# Reading a nanobody interface: a study of Protease synthase and sporulation protein PAI 2

The target is Protease synthase and sporulation protein PAI 2 from Hydrogenophaga; the sequence shown may be one domain of it. The binder is a nanobody, a single antibody domain that meets its target mainly through three loops, CDR1, CDR2 and CDR3. All structures here are computed, and every effect on binding comes from a structure prediction model, not from a laboratory test. Whether any of these designs really binds is unknown.

Target sequence: MYVPPHHRFDDRAAQLDLIDAHPLGTWVCLGADGLTASHRPFVLDRNRGNHGTLSVRIDPDDAGARAVPAGAPSLIVFHGPQAYISPGWYPGKAEHGRVVPTWNYVVVHAHGAVRWTADGAGIEIAIQRLEGKLKASQDEARADREGTVVGLTASGSEAARTMAALVQHALNTSPH

Starting nanobody: EVQLVESGGGLVQAGGSLRLSCVASGIFFYFKKLAWYRQPPGNERDWVATIKVLGTDYADSVKGRFTVSRDNAKNTLYLQMNSLEPEDTATYYCWDRSYNIWGQGTLVTVSS

The predicted pose of the binder on its target:
């Protein structure tokens, strides 16, 4: 995953908190016909393994998942909040004229090998590596970040208000 | 560094109300599972309430009287305590599960 230094999200406890809060993960693995993805409600056990263990039940009729061998490498993508960021919220647009639309988002990638449960009802993935990214306007000018908080808050959606809180948190923790 | 600071404790008459605050510093507040505990004089800490992204839970002894909430913009957890009884007298603590961090506590005294 491409993570510029200013989008770094490396706090393991916070990465696991995101997984707990947003447990519907995208499971990516190599299937019979190449790469495949499915969307599954993972359960996280934070106390098993160095980075926790993910588990999910697999329907007996899910032939695609059932074809995945034990030990196969997997990626699980957990999406947190996301929102569209309008250039119209930037005071610097009138001054600079070169701002563009973007998306802010929070994401965690969990990497590990598949292990089938003893009863064959599901899989477990001991997390070998966690990667996080927080894109919350950190590389924008302070006034533009403040305009983004106002714009997101005014847009009225829960997703936008949640992202406004994340942008505000990044502002509050930003160096001078 | 993660810190939790409780406030809002004090002396109140039975049947009265108080609102406790817990300000969290240093990390993402939105994702947290946070809780209120209380320690009555001479007793162990008892669980009071939990808030997480997907809901809230309460101890039976406080259901209908206490409400937990949060303000993500202020990094603040609240406990609204209504219809207070002398048995609610305790030091109240906030707790962050992910870091196993406690605040210093705030004393609530309910007089009869």
């Amino acid at each position: 995953m491409y993570v510029p230094p200013h989008h770094r999200f490396d706090d393991r406890a916070a990465q696991l908190d995101l997984i707990d809060a947003h447990p519907l993960g995208t499971w990516v693995c190599l299937g019979a016909d190449g790469l495949t993805a499915s969307h599954r409600p993972f359960v996280l056990d934070r106390n098993r393994g160095n980075h926790g263990t993910l588990s999910v039940r697999i329907d007996p009729d899910d032939a695609g998942a059932r074809a995945v061998p034990a030990g196969a490498p997997s990626l699980i993508v957990f999406h947190g909040p996301q929102a569209y960021i309008s250039p119209g919220w930037y005071p610097g647009k009138a001054e600079h004229g070169r701002v563009v639309p973007t998306w802010n988002y929070v994401v965690v990638h969990a990497h590990g090998a598949v292990r089938w449960t003893a009863d064959g009802a599901g899989i477990e993935i001991a997390i070998q590596r966690l990667e996080g990214k927080l894109k919350a306007s950190q590389d924008e000018a302070r006034a533009d970040r403040e305009g983004t908080v106002v714009g997101l808050t005014a847009s009225g959606s829960e997703a936008a208000r949640t992202m406004a809180a994340l942008v505000q948190h990044a502002l509050n923790t930003s160096p001078h | 560094e993660v810190q939790l600071v409780e406030s809002g404790g004090g002396l109140v008459q039975a049947g009265g109300s108080l609102r406790l605050s817990c300000v969290a510093s240093g990390i993402f507040f939105y994702f947290k599972k946070l809780a209120w505990y209380r320690q009555p004089p001479g007793n162990e800490r008892d669980w009071v309430a939990t808030i997480k992204v997907l809901g809230t839970d309460y101890a039976d002894s406080v259901k209908g009287r206490f409400t937990v909430s949060r303000d993500n913009a202020k990094n603040t957890l609240y406990l609204q305590m209504n219809s207070l009884e002398p048995e609610d007298t305790a030091t109240y603590y906030c707790w962050d599960r992910s870091y196993n961090i406690w605040g210093q506590g705030t004393l609530v005294t309910v007089s009869s």

Numbering is sequential along each chain, not an antibody scheme.

The site mixes greasy and charged surface. Helices supply the target's Ala13, Ala14, Asp17, Leu18, Asp20, Ala21, Thr162, Leu166 and His169. Strands add Gly80, Pro81, Val106 and Leu134, and loops add Phe9, Asp11, His22 and Arg46.

In the starting model, CDR1 covers much of the greasy part. Binder Phe28 rests on target Phe9, Ala14 and Leu134, while binder Phe31 reaches from Asp17 and Leu18 to Pro81 and Val106. CDR3 handles the polar part: binder Arg97 forms a salt bridge with target Asp20, Ser98 hydrogen-bonds to Asp17 and Arg46, and Tyr99 hydrogen-bonds to Asp11. In each step below, substitutions are made on the working design, which is the best one so far.

## Step 1: CDR1 positions 27 and 30

What happens when isoleucine 27 to leucine is combined with tyrosine 30 to phenylalanine?

Prediction: the pair is deleterious, and the working design stays as it was. In that design, the backbone of binder Ile27 hydrogen-bonds to target His169, and the Tyr30 side chain lies against Pro81 and Thr162. The variant's placement is too uncertain to read new contacts. Both substitutions are mild, and the old contacts don't explain the drop.

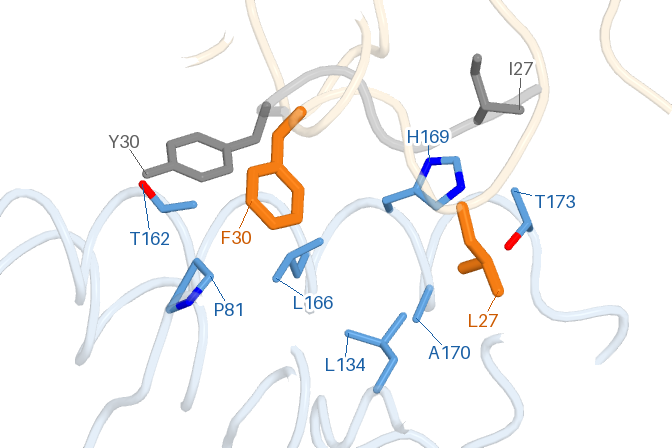
The substitutions tyrosine 30 to phenylalanine and isoleucine 27 to leucine near target Pro81, Thr162, Leu166 and His169, with the old side chains in gray, the new ones in orange and the target's residues in blue. Dashes in these pictures mark polar contacts in a single prediction; the text goes by what most predictions agree on, which may be fewer bonds.

## Step 2: positions 26 and 99

How does the design fare with glycine 26 to aspartate in CDR1 and tyrosine 99 to asparagine in CDR3?

Prediction: the double variant ranks lower than the working design, which is kept. Binder Gly26 only grazes target His169, whereas Tyr99 hydrogen-bonds to Asp11 and covers Asp11 and Ala13. No reliable arrangement emerges for the variant. Asparagine is polar but has no aromatic ring, so lost coverage at position 99 may contribute; the pair can't show how much.

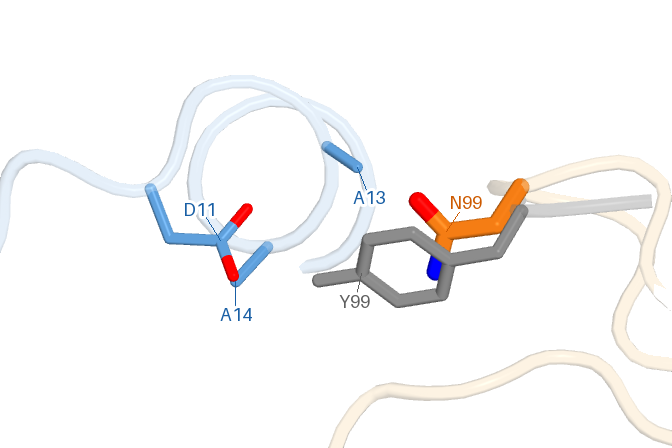
The substitution tyrosine 99 to asparagine, with target Asp11, Ala13 and Ala14.

## Step 3: positions 27 and 98

Can the interface accept isoleucine 27 to lysine together with serine 98 to tyrosine?

Prediction: affinity decreases, so neither substitution is carried forward. Binder Ser98, in CDR3, hydrogen-bonds to target Asp17 and Arg46, while Ile27 uses its backbone to reach His169. The model offers no dependable view of what replaces these contacts. Tyrosine is much larger than serine, and crowding at position 98 is a possible cause, though Lys27 could share the blame.

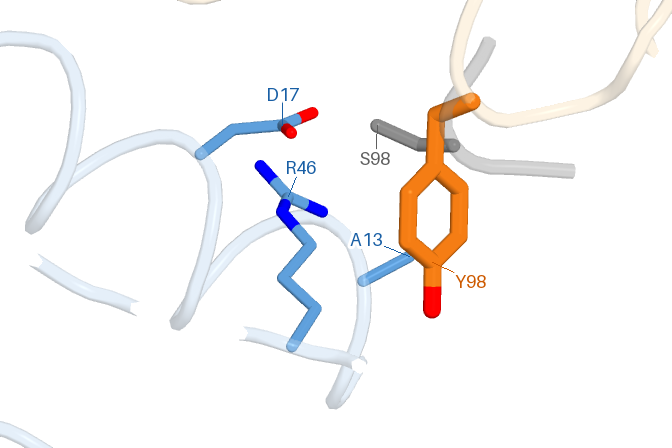
The substitution serine 98 to tyrosine, with target Ala13, Asp17 and Arg46.

## Step 4: positions 27, 31 and 99

What is the effect of isoleucine 27 to leucine, phenylalanine 31 to methionine and tyrosine 99 to glutamine?

Prediction: this trio is deleterious, and the working design is unchanged. Binder Phe31 sits in CDR1 against target Asp17, Leu18, Ala21, His22, Pro81 and Val106, and Tyr99 holds Asp11 and Ala13. The variant can't be placed with confidence. Two aromatic rings disappear at once, which may weaken the greasy coverage, but the separate contributions remain unknown.

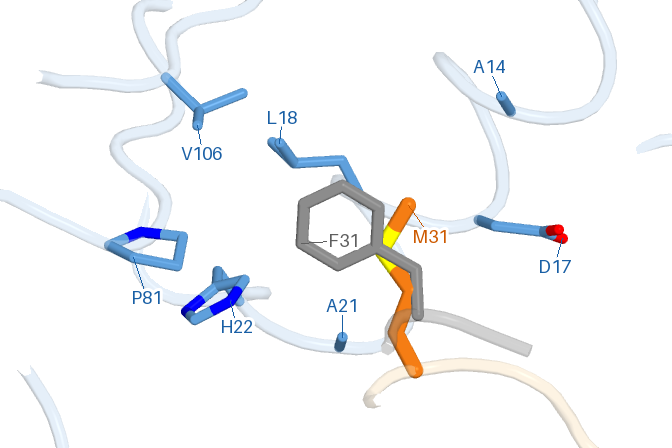
The substitution phenylalanine 31 to methionine, with target Asp17, Leu18, Ala21, His22, Pro81 and Val106 among the residues drawn.

## Step 5: CDR1 positions 28 and 33

What follows from phenylalanine 28 to isoleucine and lysine 33 to glutamine?

Prediction: the pair is beneficial and becomes the new working design. Binder Phe28 touched target Phe9, Ala14 and Leu134; Ile28 keeps Phe9 and adds His169. Position 33 has no lasting target contact before or after. Elsewhere, binder Lys32 gains a salt bridge with target Asp17, and Leu54 in CDR2 now rests on Pro23. The smaller Ile28 may let the loop settle differently, but the two substitutions arrive together and can't be credited separately.

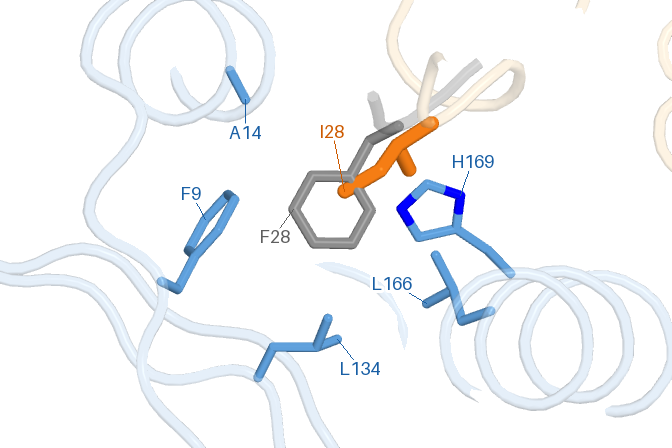
The substitution phenylalanine 28 to isoleucine, with target Phe9, Ala14, Leu134, Leu166 and His169.

## Step 6: positions 28 and 99

Does the working design tolerate isoleucine 28 to valine with tyrosine 99 to isoleucine?

Prediction: it ranks lower with both in place, so Ile28 and Tyr99 stay. Binder Val28 loses target Phe9 and makes only slight contact with Leu166 and His169. Ile99 loses the hydrogen bond to Asp11 and keeps a faint touch on Ala13, while Ser98 loses its bond to Arg46. Isoleucine's side chain can't hydrogen-bond, which probably accounts for the loss at Asp11.

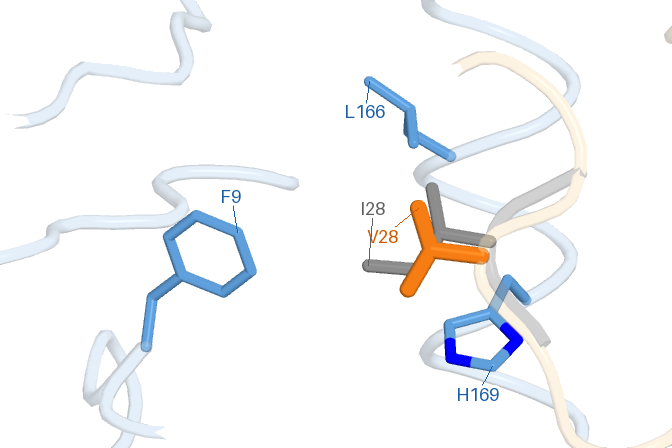
The substitution isoleucine 28 to valine, with target Phe9, Leu166 and His169.

## Step 7: positions 28, 30 and 54

How do isoleucine 28 to leucine, tyrosine 30 to phenylalanine and leucine 54 to valine behave together?

Prediction: affinity decreases by a large margin, and the working design is retained. Binder Leu28 still touches target Phe9 and His169. Tyr30, however, had been hydrogen-bonding to His22, and Phe30 keeps only Pro81 and Thr162. Val54 loses Pro23, and Phe31 loses His22. Phenylalanine lacks tyrosine's hydroxyl group, a likely reason for the missing hydrogen bond, though not necessarily for the whole drop.

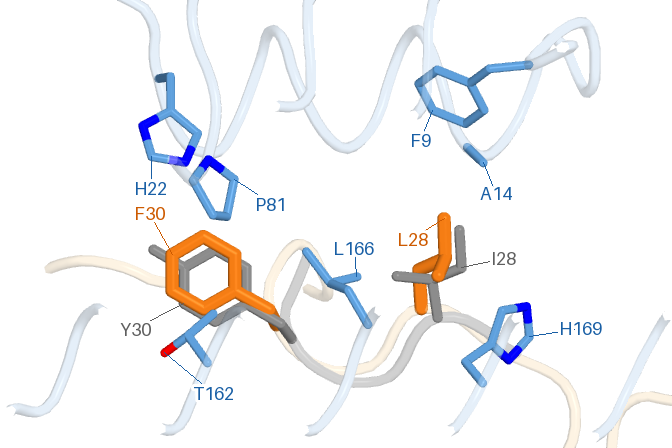
The substitutions tyrosine 30 to phenylalanine and isoleucine 28 to leucine, with target Phe9, His22, Pro81, Thr162, Leu166 and His169 among the residues drawn.

## Step 8: positions 27 and 53

Would larger aromatic side chains help, through isoleucine 27 to tyrosine and valine 53 to phenylalanine?

Prediction: the two together are deleterious, and the working design stands. Yet the contacts look no poorer. Position 27 touches target His169 only lightly in both models, and binder Phe53, in CDR2, keeps Ala21 while adding His22. Nothing in these contacts explains the lower rank, a reminder that extra contact doesn't guarantee a better prediction.

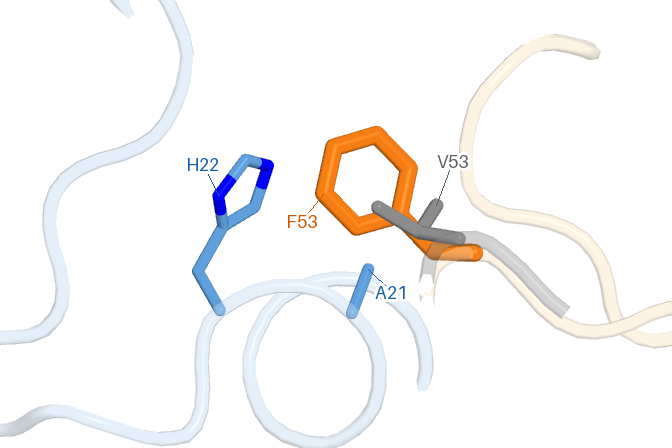
The substitution valine 53 to phenylalanine, with target Ala21 and His22.

## Step 9: positions 30, 31 and 97

What becomes of the design with tyrosine 30 to threonine, phenylalanine 31 to leucine and arginine 97 to histidine?

Prediction: the trio ranks far lower, and none of it is kept. Binder Tyr30 bonds to target His22 and lies on Pro81 and Thr162; Phe31 covers Leu18, Pro81 and Val106 among others. Arg97 sits near Arg46, which carries the same charge. The variant's own contacts can't be trusted. Threonine has no ring to cover the greasy surface, so position 30 is a plausible weak point, but the step doesn't isolate it.

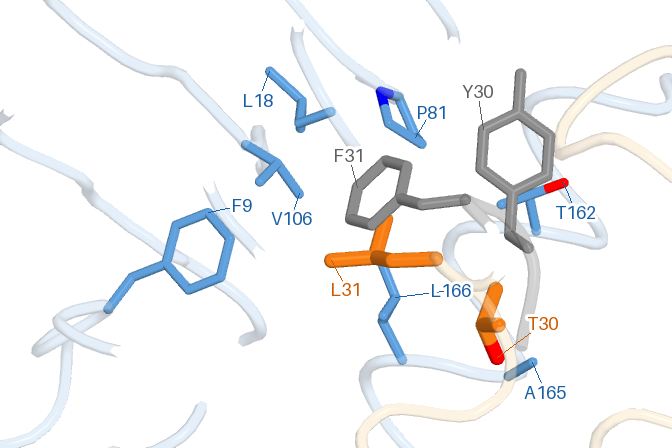
The substitutions phenylalanine 31 to leucine and tyrosine 30 to threonine, with target Phe9, Leu18, Pro81, Val106, Thr162 and Leu166 among the residues drawn.

## Step 10: positions 31 and 98

Can phenylalanine 31 to methionine work when paired with serine 98 to valine?

Prediction: this pair is strongly deleterious, leaving the working design in place. Binder Phe31 spans target Asp17, Leu18, His22, Pro81 and Val106, and Ser98 hydrogen-bonds to Asp17 and Arg46. The new arrangement is unclear. Valine's side chain can't hydrogen-bond, so it probably leaves those charged partners unsatisfied; Met31 may add to the loss.

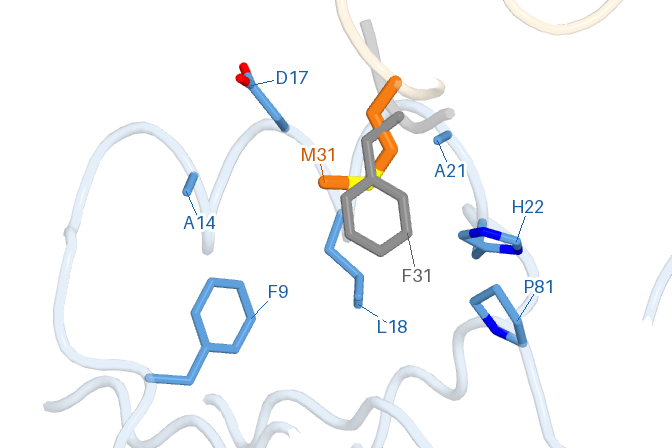
The substitution phenylalanine 31 to methionine in the later working design, with target Asp17, Leu18, Ala21, His22 and Pro81 among the residues drawn.

## Step 11: positions 31 and 99

What do phenylalanine 31 to valine and tyrosine 99 to leucine do to the interface?

Prediction: affinity decreases greatly, and both original residues remain. Binder Phe31 has its broad greasy contact to lose, and Tyr99 its hydrogen bond to target Asp11 and its contact with Ala13. No trustworthy pose shows what survives. Valine is much smaller than phenylalanine and may leave part of the surface uncovered, while the effect of Leu99 can't be separated from it.

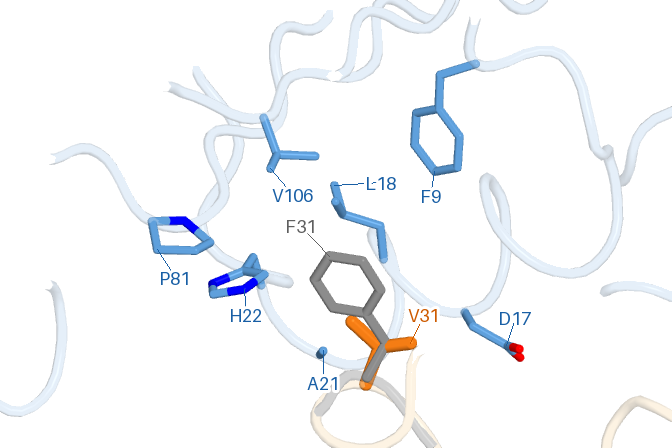
The substitution phenylalanine 31 to valine, with target Asp17, Leu18, Ala21, His22, Pro81 and Val106 among the residues drawn.

## Step 12: CDR3 positions 98 and 99

How does CDR3 respond to serine 98 to arginine and tyrosine 99 to leucine?

Prediction: the double substitution is deleterious by a wide margin, and the working design doesn't change. It replaces the binder residues that hydrogen-bond to target Asp17, Arg46 and Asp11. The resulting contacts are too uncertain to describe. Arg98 would bring positive charge toward the target's Arg46, which may repel it, although nearby Asp17 could attract it.

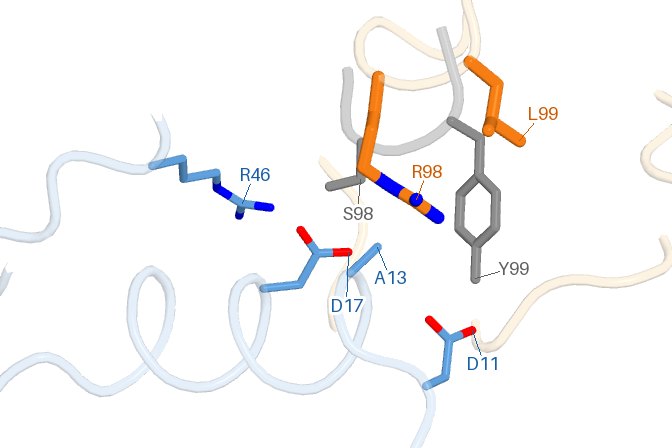
The substitutions serine 98 to arginine and tyrosine 99 to leucine, with target Asp11, Ala13, Asp17 and Arg46.

## Step 13: positions 27, 30 and 98

Is there room for isoleucine 27 to threonine, tyrosine 30 to tryptophan and serine 98 to arginine?

Prediction: the variant ranks far lower, and the earlier residues are kept. Binder Tyr30 contacts target His22, Pro81 and Thr162, Ser98 bonds to Asp17 and Arg46, and Ile27 only brushes His169. The model doesn't settle on a reliable pose. Tryptophan keeps aromatic character but is bulkier than tyrosine, so a poor fit is possible; Arg98 is an equally open suspect.

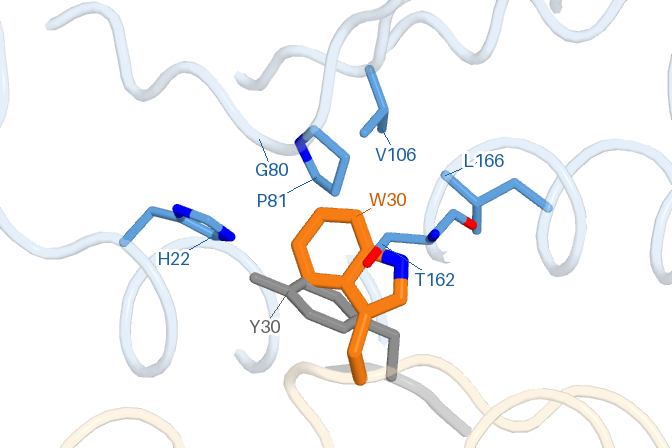
The substitution tyrosine 30 to tryptophan, laid onto the earlier design's pose, with target His22, Gly80, Pro81, Val106, Thr162 and Leu166.

## Step 14: positions 53 and 97

Does valine 53 to leucine help alongside arginine 97 to tyrosine?

Prediction: together they are deleterious, so the working design carries on. Binder Leu53 keeps target Ala21 and gains His22, but Phe31 loses His22. Tyr97 has only weak contact with Arg46. Removing a positive charge near Arg46 might be expected to ease repulsion, yet the rank falls, and the contacts give no clear reason.

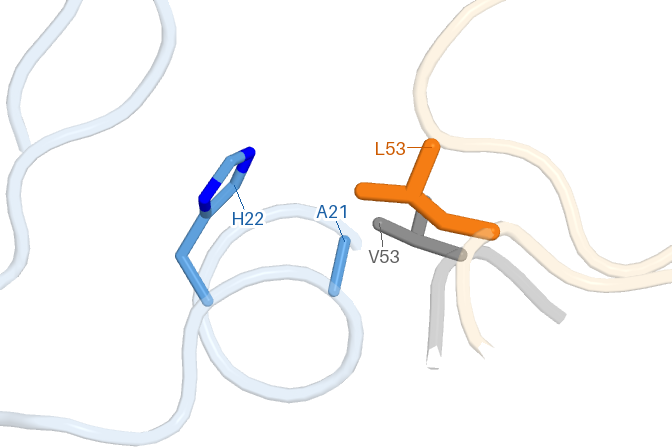
The substitution valine 53 to leucine, with target Ala21 and His22.

## Step 15: positions 28 and 99

What is the result of isoleucine 28 to threonine and tyrosine 99 to phenylalanine?

Prediction: affinity decreases sharply, and neither substitution is adopted. Binder Ile28 rests on target Phe9 and His169, and Tyr99 combines a hydrogen bond to Asp11 with contact on Ala13. The variant's contacts can't be read. Phe99 keeps the ring but lacks the hydroxyl, so losing the bond to Asp11 is a likely part of the problem, with Thr28 as a possible second part.

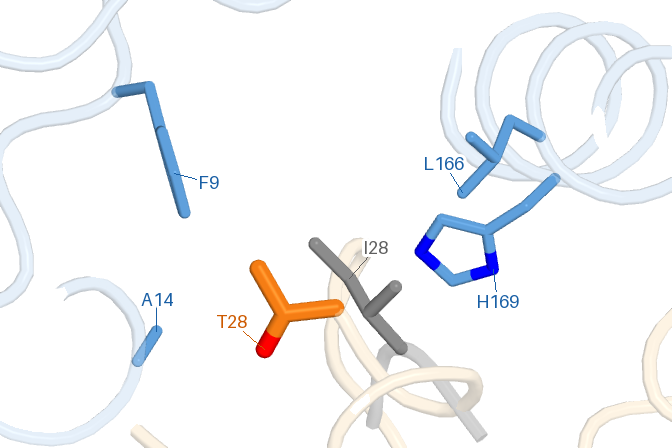
The substitution isoleucine 28 to threonine, with target Phe9, Ala14, Leu166 and His169.

## Step 16: positions 31, 32 and 54

What if phenylalanine 31 to leucine, lysine 32 to alanine and leucine 54 to glycine are made together?

Prediction: the trio is strongly beneficial and becomes the new working design. On paper, much is lost. Binder Leu31 keeps target Asp17 and Leu18 but gives up His22, Pro81 and Val106; Ala32 loses the salt bridge with Asp17; Gly54 leaves Pro23; and Tyr30 no longer lies against His22. In return, Ile28 reaches Leu166, Gln33 hydrogen-bonds to Asp20, and Ser98 touches Ala13. Smaller side chains may let these neighbors fit better, but no single substitution can claim the gain.

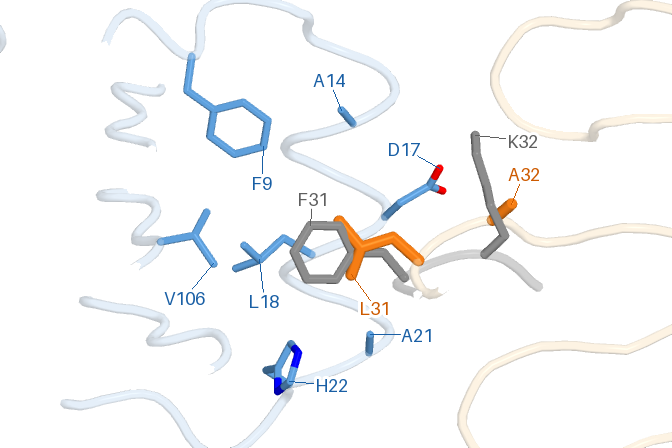
The substitutions phenylalanine 31 to leucine and lysine 32 to alanine, with target Asp17, Leu18, Ala21, His22 and Val106 among the residues drawn.

## Step 17: CDR1 positions 31, 32 and 33

How does the working design take leucine 31 to phenylalanine, alanine 32 to serine and glutamine 33 to arginine?

Prediction: it ranks far lower, and Leu31, Ala32 and Gln33 stay. Binder Phe31 regains target Pro81 and Val106, while position 32 hardly changes. But Arg33 has no stable partner where Gln33 had hydrogen-bonded to Asp20, and Ile28 loses Leu166. Arginine's charge should suit Asp20, so its larger size may be what keeps it from fitting here.

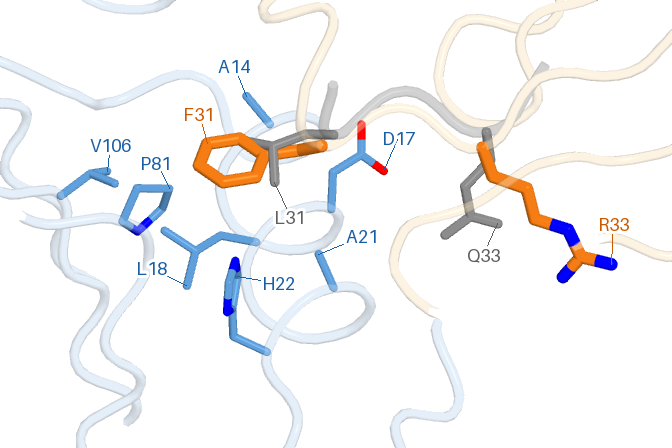
The substitutions leucine 31 to phenylalanine and glutamine 33 to arginine, with target Asp17, Leu18, Ala21, His22, Pro81 and Val106 among the residues drawn.

## Step 18: CDR1 positions 28, 30 and 31

Can CDR1 absorb isoleucine 28 to valine, tyrosine 30 to asparagine and leucine 31 to arginine?

Prediction: the three are strongly deleterious together, and the working design is kept. Binder Ile28 rests on target Phe9, Leu166 and His169; Tyr30 bonds to His22 and covers Pro81, Thr162 and Leu166; Leu31 lies on Asp17 and Leu18. The variant has no dependable pose. Asparagine and arginine put polar groups where greasy contact dominates, a probable handicap that can't be divided among the positions.

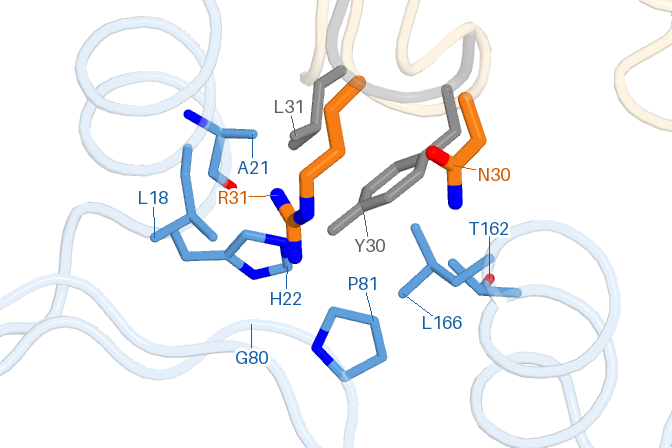
The substitutions tyrosine 30 to asparagine and leucine 31 to arginine, laid onto the earlier design's pose, with target Leu18, Ala21, His22, Pro81, Thr162 and Leu166 among the residues drawn.

## The best design and what this target wants

The best-ranked design is the one from Step 16, predicted to be far better than the start. It carries isoleucine 28, leucine 31, alanine 32, glutamine 33 and glycine 54. Its modelled interface is only moderately certain.

Best-ranked nanobody: EVQLVESGGGLVQAGGSLRLSCVASGIIFYLAQLAWYRQPPGNERDWVATIKVGGTDYADSVKGRFTVSRDNAKNTLYLQMNSLEPEDTATYYCWDRSYNIWGQGTLVTVSS

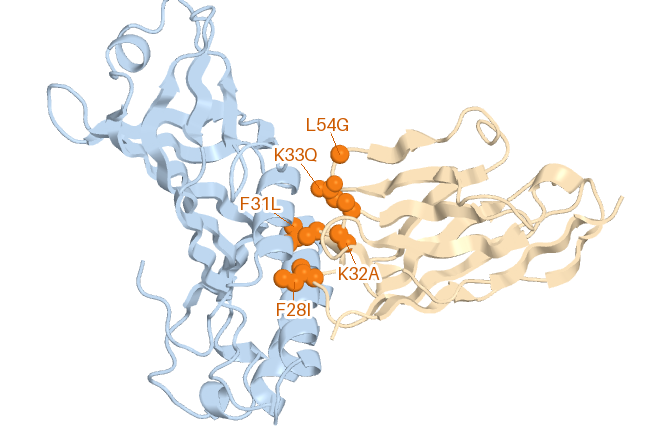
The whole complex of the best-ranked design, with the target in pale blue, the binder in pale orange and the side chains that differ from the start as orange spheres.

The predictions favor a compact, greasy CDR1 with a few polar contacts. At position 28, isoleucine suits the patch formed by target Phe9, Leu166 and His169; valine, leucine and threonine appear only in combinations that rank lower. Position 30 favors tyrosine, whose ring covers Pro81, Thr162 and Leu166 while the residue also hydrogen-bonds to His22. Phenylalanine, threonine, tryptophan and asparagine all fall in losing combinations.

Position 31 depends on its surroundings. Leucine fails beside Thr30 and His97 but succeeds beside Ala32 and Gly54, and returning to phenylalanine along with other changes ranks lower. Methionine, valine and arginine have no success there. At position 33, glutamine can hydrogen-bond to target Asp20, and arginine does not replace it in the model. Small residues at 32 and 54 are compatible with the best design, even though they give up contacts.

In CDR3, the safest choices are serine 98, for target Asp17 and Arg46, and tyrosine 99, for Asp11 and Ala13. At 98, tyrosine, valine and arginine all sit in losing sets, as do asparagine, glutamine, isoleucine, leucine and phenylalanine at 99. Valine 53 is also worth keeping against Ala21, since larger replacements gain contact without gaining rank.

What to avoid, then, is stripping tyrosine's hydroxyl or ring from 30 and 99, placing bulk or charge at 98, and judging a change by contact alone. Some doubts remain. Binder Arg97 lies near target Arg46, and binder Asp96 near Asp17, each pair sharing a charge, yet the replacements tried at 97 rank lower. Position 27 reaches His169 through its backbone, so its side-chain preference is unclear. Because substitutions were always made in groups, these are preferences suggested by the predictions, not proven effects of single residues.